User: The target is a sulfur transfer protein of thiamine biosynthesis from Anoxybacillus: MRCIINGEMIDLPAHIRTVAQLLHHFHIHEKIAIVEINMEIIPKAHYGHKQIADGDRIEIVHFVGGG
The starting binder is an antibody Fv: VH: QVQLKESGPGLVAPSQSLSITCTVSGFSSDVRYVNWIRQPPGKGLEWLGMIVTVRIKLYNSALKSRLSITKDNSKSQVFLKMNSLQTDDTARYYCARVHSKLLPPYYFKYWGQGTLVTVSA VL: DIQMTQTTSSLSASLGDRVTISCRASHDISNGVNWYQQKPDGTLKLLIYYTSKLASGVPSRFSGSGSGTDYSLTISNLEQEDVATYFCQQSYFENITFGGGTKLEIK

A model of the two together, with the target as the first chain:
Amino acid sequence: MRCIINGEMIDLPAHIRTVAQLLHHFHIHEKIAIVEINMEIIPKAHYGHKQIADGDRIEIVHFVGGG
Amino acid sequence: QVQLKESGPGLVAPSQSLSITCTVSGFSSDVRYVNWIRQPPGKGLEWLGMIVTVRIKLYNSALKSRLSITKDNSKSQVFLKMNSLQTDDTARYYCARVHSKLLPPYYFKYWGQGTLVTVSA
Amino acid sequence: DIQMTQTTSSLSASLGDRVTISCRASHDISNGVNWYQQKPDGTLKLLIYYTSKLASGVPSRFSGSGSGTDYSLTISNLEQEDVATYFCQQSYFENITFGGGTKLEIK
């Protein structure tokens, strides 16, 4: 699966299917990340079941220390 | 070549609102990660906020109730609005753009020259 | 919020000197420090990002170092054009914050 993430084309392993799995793949804690997919902000409560599709345009905003 | 330029009112009365425009040129279509920073005369730099996309915006928590950052991608413009101005809001206001990367830290690679805003009766 | 402290607000040095500007974070920021130069006319320029990485077009006499809470900017072989105010900045924690600045003058 290939997505555009923060403006870059990135190939993702086949097991990455949800927003939660995507964030864990990049070692990003869910509670400190803001995710937008195809012009829609994804509520944090949906990260566990929101599917990622080939060609998705994703923006991840993340601060290591959190808020 | 990426360039940023601020355009503001110069002089504003207390209790009024400030509106400043940052025009971005030399970048492709979607203007992302534009930040506003201000500097009162003789003082340091204060981050005001960042607009990442039309929908993702972050604000300095101390000023959040007075701030609004918006953008118009078709014009490559980012707008800062600040309400309830006081004389201590007098500052040079800069826009700056982060090089967009997946991982932090965010660093301001491109800066405008800044525009002075004076709040005086 | 993370405080970034530059305890030296003003520094005077001679041409050719090596100067070090210090910056301390109130919390471990895991090398998430950037350094900026502000010329007397108010223009700002990125010098160093991620503690030690030199920005494009910046002379190699500028360097950065540090870890944890303690970071520094070093200018080797000081030149007249280096008269400026230098700011550290963190963005690993929300509410991006800057140090108070260190003004460098040539005596």
Where does it sit?

Advisor: It covers the target strand from E59 to H62, the following F63, V64 and glycine tail, and neighbours including F26, I34, E36 and I41. Numbering is sequential along each chain. All structures and binding effects here are computed, not measured.

User: Take light S to W at position 91 with light I to E at position 96. S91 grazes target F63, and I96 rests against it. Does the binder attach better?

Advisor: No, it is predicted to attach less well. W91 only brushes F63 and V64, while E96 has no lasting contact. A charge probably suits the aromatic ring poorly, though either substitution could be responsible.

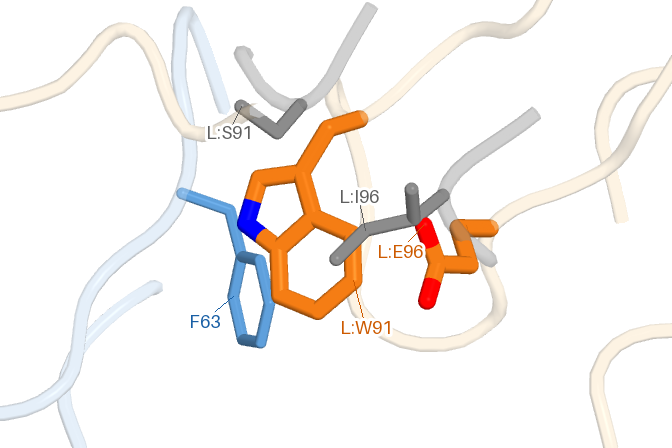
Light S to W at position 91 and I to E at position 96 near target F63, with old side chains gray, new ones orange and target residues blue. These views use one predicted model apiece and draw its polar contacts as dashes; only those that persist from model to model count as bonds in the text.

User: Next are heavy R to G at position 32, heavy L to T at position 102 and light Y to L at position 92. R32 forms a salt bridge with target E59, L102 contacts F26 and I60, and Y92 hydrogen-bonds backbone to backbone with V64 and G65. What is the consequence?

Advisor: Reduced binding is predicted. The salt bridge disappears, T102 merely skims N6 and E8, and L92 keeps only V64. Any of these losses could contribute.

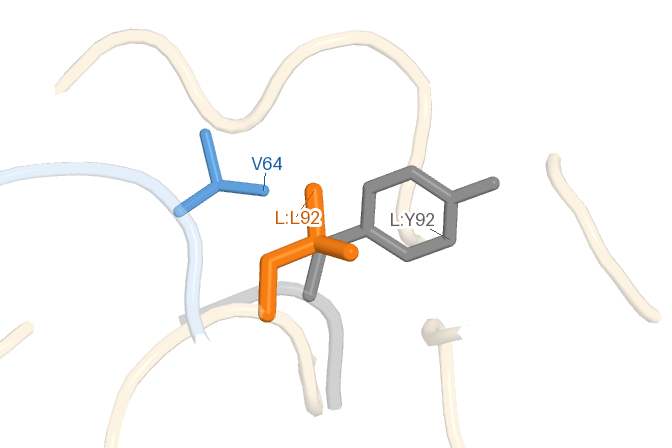
Light Y to L at position 92 beside target V64.

User: Consider light F to L at position 93 and light E to M at position 94. F93 lies against target G65, while E94 contacts F63 and bonds to the G66 backbone. Is affinity intact?

Advisor: Yes, predicted affinity is about the same. L93 reaches G65 and G66, and M94 repeats the glutamate's contacts. That bond uses the binder's backbone, which may explain the tolerance. The starting design stays.

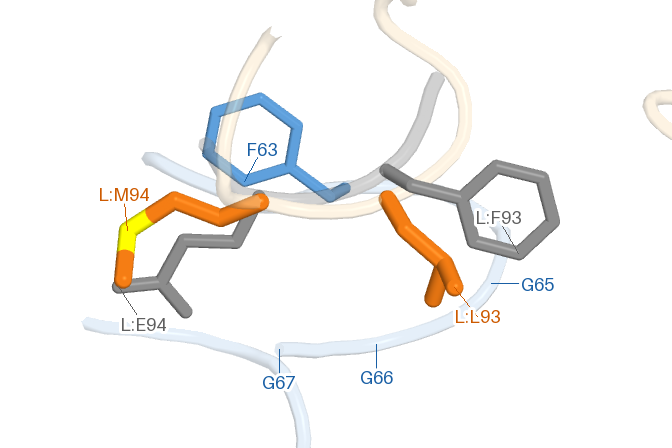
Light F to L at position 93 and E to M at position 94 along target F63 and G65 to G67.

User: How would you classify heavy Y to W at position 33? Y33 presses against target E59 and hydrogen-bonds to it.

Advisor: Affinity-enhancing in the prediction, so this becomes the working design. W33 keeps the bond and now leans on V61. The larger indole probably helps by covering a hydrophobic strand residue while still donating a hydrogen bond.

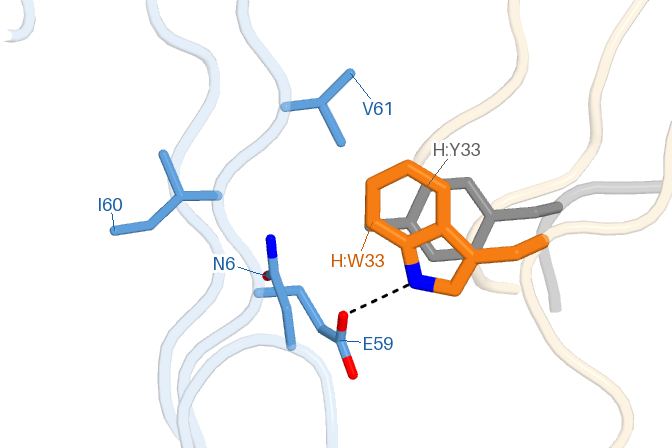
Heavy Y to W at position 33 near target E59 and V61.

User: Now heavy Y to T at position 106 with light E to D at position 94. Y106 bonds to the target's H62 backbone, and both old residues contact F63. Is attachment better?

Advisor: No, it is modelled as far weaker. D94 still meets F63, but T106 loses its hold on the target. Threonine is probably too short to replace the ring and its distant hydroxyl, although the aspartate may contribute.

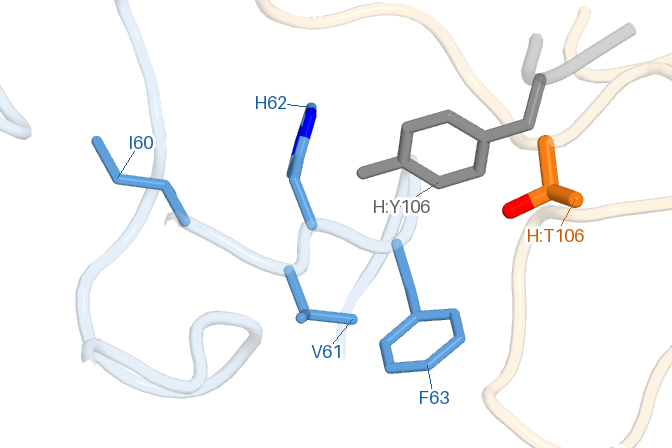
Heavy Y to T at position 106 beside target H62 and F63.

User: What follows from heavy Y to H at position 106 with light Y to L at position 92? Y106 holds target H62 and F63, and Y92 lies against V64 with a backbone bond.

Advisor: Computed binding is reduced. Both replacements retain those contacts, so the contacts leave the drop unexplained.

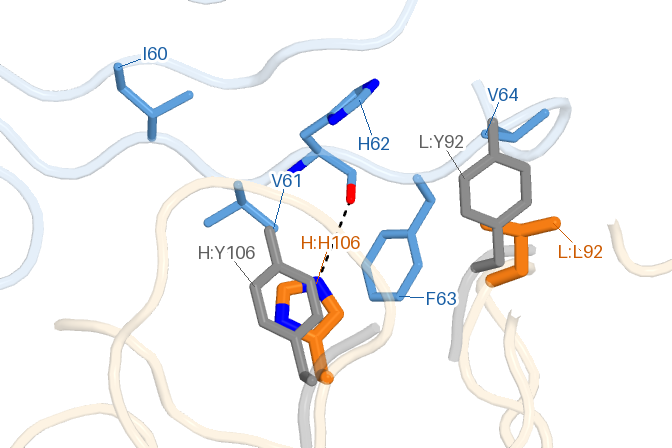
Light Y to L at position 92 and heavy Y to H at position 106 along target I60 to V64.

User: Does affinity survive heavy R to G at position 55 with heavy L to I at position 102? R55 pairs with target E36, bonds to the M39 backbone and lies along I41. L102 contacts I5 and F26 and bonds to H62.

Advisor: No, predicted affinity drops. I102 keeps its contacts and adds N6 and I10, but G55 hardly reaches E36 or I41. Losing arginine's charge and long side chain is the likelier cause.

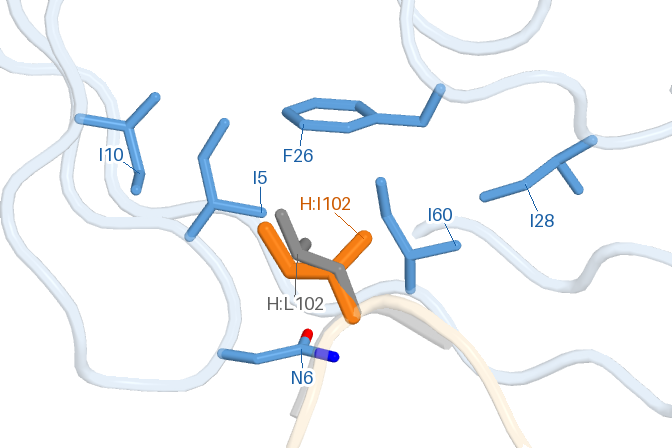
Heavy L to I at position 102 among target I5, N6, I10 and F26.

User: Classify heavy L to T at position 103 with light F to T at position 93. L103 brushes target F26, I28 and H62, and F93 rests on G65.

Advisor: Affinity-enhancing, as computed, and both enter the working design. T103 grazes H62 and T93 keeps G65. Heavy Y106 now also leans on H62, and light Y92 regains a backbone bond to G65. Smaller polar residues may let their neighbours settle, but the credit cannot be divided.

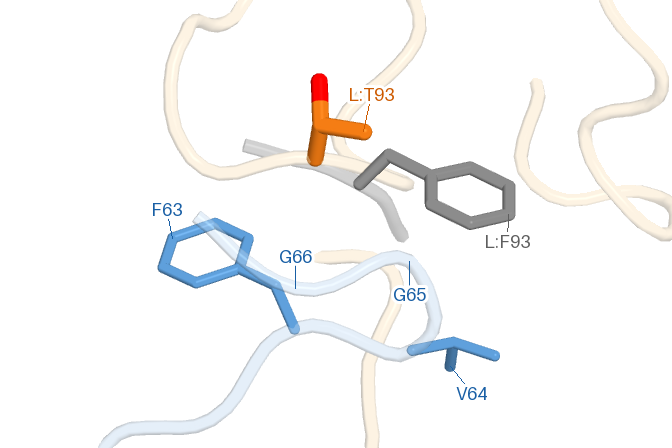
Light F to T at position 93 beside target F63 to G66.

User: Does light S to N at position 91 with light Y to H at position 92 improve attachment? S91 skims target F63, and Y92 covers V64 and G65, bonding to both backbones.

Advisor: No, weaker attachment is expected. N91 makes only glancing contacts and H92 holds G65 alone. Light T93 loses G65 and light E94 loses G67, suggesting a looser grip on the tail.

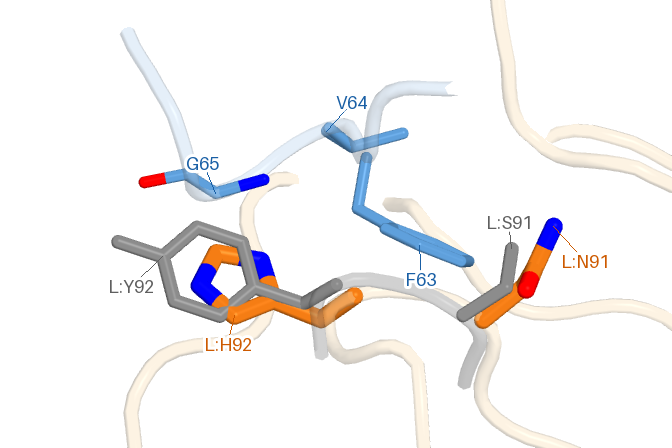
Light Y to H at position 92 and S to N at position 91 near target F63, V64 and G65.

User: Summarise heavy L to I at position 102 with light E to A at position 94. L102 contacts target I5 and F26 and bonds to H62. E94 touches F63 and G67 and bonds to G66.

Advisor: Predicted binding is essentially unaltered, so neither is kept. I102 adds N6 and I10, and A94 preserves the glutamate's contacts. This strengthens the suspicion that removing heavy R55 causes the earlier drop.

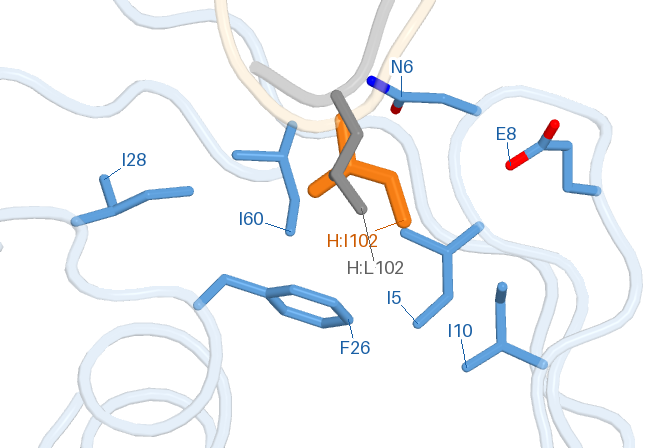
Heavy L to I at position 102 near target I5, N6, I10 and F26.

User: Take heavy I to M at position 56, heavy Y to M at position 106 and light Y to E at position 92. I56 sits against target I34, I41 and V61, Y106 against H62 and F63, and Y92 against V64 and G65. Does affinity hold?

Advisor: No, modelled affinity falls steeply. M56 adds V35 and E36, but M106 loses the H62 hydrogen bond and E92 loses G65. The missing tyrosines probably outweigh the wider contact.

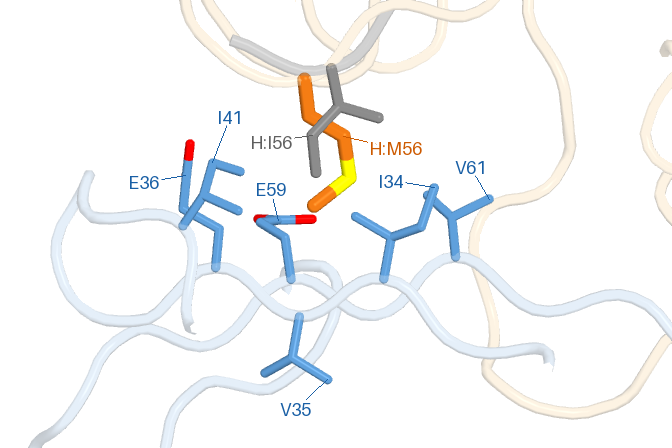
Heavy I to M at position 56 among target I34, V35, E36, I41 and V61.

User: How do heavy R to H at position 32, heavy I to D at position 56 and light Y to G at position 92 rate together? R32 pairs with target E59 near the like-charged R57, I56 covers I34, I41 and V61, and Y92 holds V64 and G65.

Advisor: Strongly affinity-reducing in the prediction. No reliable bound arrangement emerges, so the new contacts are unknown. Aspartate on a hydrophobic patch is one plausible cause.

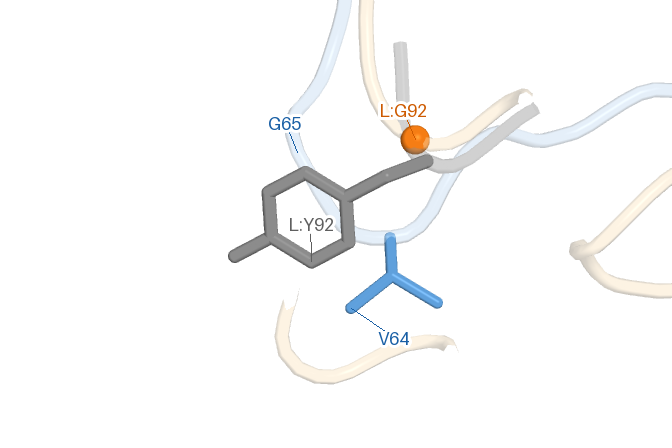
Light Y to G at position 92 near target V64 and G65, with the variant overlaid on the working design's pose.

User: Next come heavy P to Q at position 104, heavy Y to V at position 106 and light Y to E at position 92. P104 touches target H62 and V64, Y106 holds H62 and F63, and Y92 holds V64 and G65. Does it attach better?

Advisor: No, predicted attachment is much poorer. E92 still meets V64 and G65, but Q104 loses contact and V106 scarcely reaches F63. Losing the ring and hydrogen bond at heavy 106 is again a likely contributor.

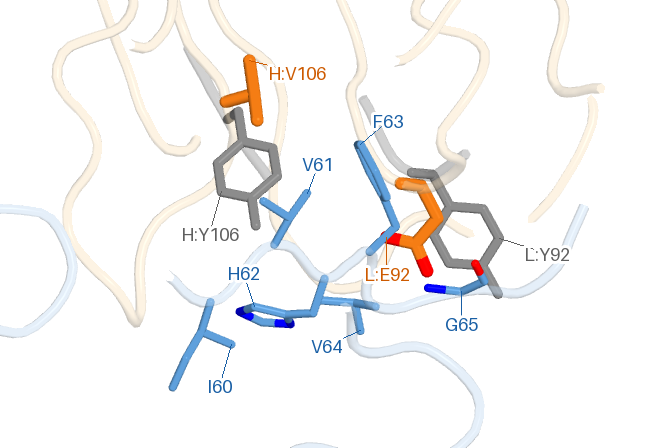
Light Y to E at position 92 and heavy Y to V at position 106 along target I60 to G65.

User: What comes of three heavy substitutions, V to A at position 54, L to I at position 102 and P to I at position 105? V54 and P105 have no persistent target contact. L102 meets I5 and F26 and bonds to H62.

Advisor: Enhanced binding is predicted, and all three join the working design. A54 and I105 remain out of contact, while I102 adds I60 and gives up its H62 bond. Heavy T103 now bonds to H62, heavy S100 bonds to N6, and light I96 meets F63. Removing proline may let the loop rearrange, but no substitution is isolated.

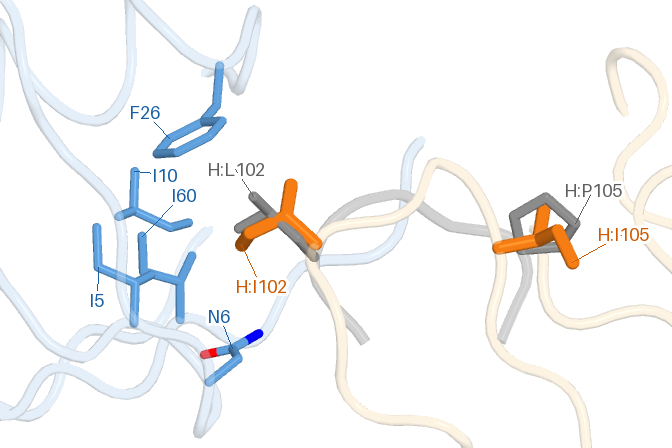
Heavy L to I at position 102 and P to I at position 105, with target I5, F26 and I60.

User: Does light E to A at position 94 alone leave affinity intact? E94 contacts target F63 and G67 and bonds to the G66 backbone.

Advisor: Yes, computed affinity is intact. A94 does all the same things, so the carboxylate appears dispensable. The working design keeps E94.

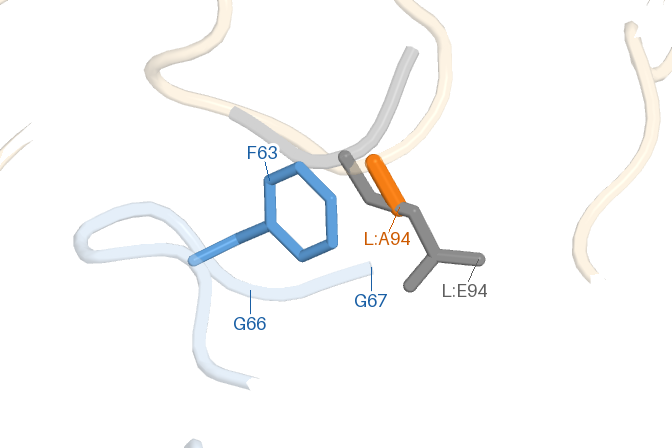
Light E to A at position 94 beside target F63, G66 and G67.

User: Classify heavy L to F at position 58 with heavy P to G at position 104. L58 rests on target F63, and P104 grazes H62 and V64.

Advisor: Neutral by prediction, so neither is adopted. F58 also reaches I34 and V61, and the G104 and I102 backbones bond to H62. The bonds from heavy S100 and T103 disappear, so gains and losses may cancel.

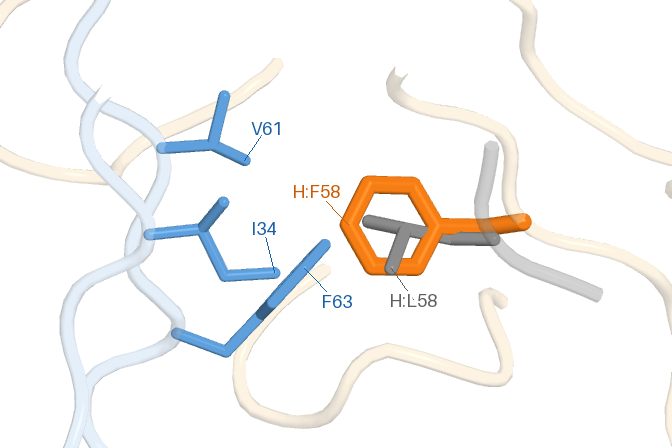
Heavy L to F at position 58 against target I34, V61 and F63.

User: Which design is best overall, and what does this target want?

Advisor: The best carries heavy W33, A54, I102, T103 and I105 with light T93, and is predicted to bind far better than the start: VH: QVQLKESGPGLVAPSQSLSITCTVSGFSSDVRWVNWIRQPPGKGLEWLGMIVTARIKLYNSALKSRLSITKDNSKSQVFLKMNSLQTDDTARYYCARVHSKITPIYYFKYWGQGTLVTVSA VL: DIQMTQTTSSLSASLGDRVTISCRASHDISNGVNWYQQKPDGTLKLLIYYTSKLASGVPSRFSGSGSGTDYSLTISNLEQEDVATYFCQQSYTENITFGGGTKLEIK

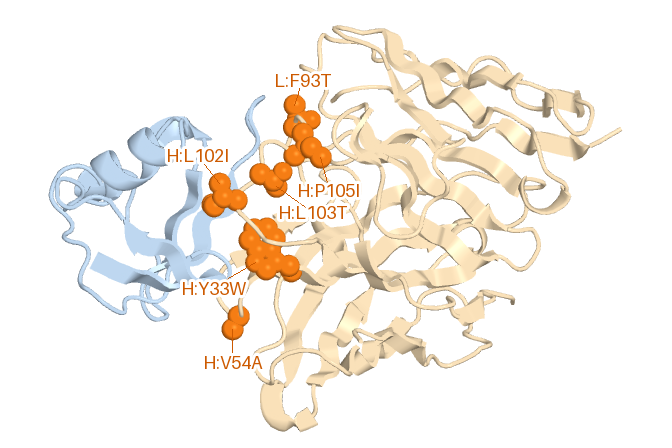
The final complex, with the target pale blue, the binder pale orange and changed side chains as orange spheres.

The predictions favor tryptophan at heavy 33, bonding to target E59 and covering V61, and arginines at heavy 32 and 55 facing E59 and E36. They favor hydrophobic side chains at heavy 56 against I34, I41 and V61, at heavy 102 against I5 and F26, and at heavy 58 and light 96 around F63. Small polar threonines suit heavy 103 and light 93, while light 94 accepts alanine or methionine.

Tyrosines are favored at heavy 106, against H62 and F63, and at light 92, along V64 and G65. Every variant replacing either has weaker predicted binding, though always alongside other substitutions. With the same caveat, the predictions argue against removing the two arginines or placing acidic residues on the hydrophobic patches.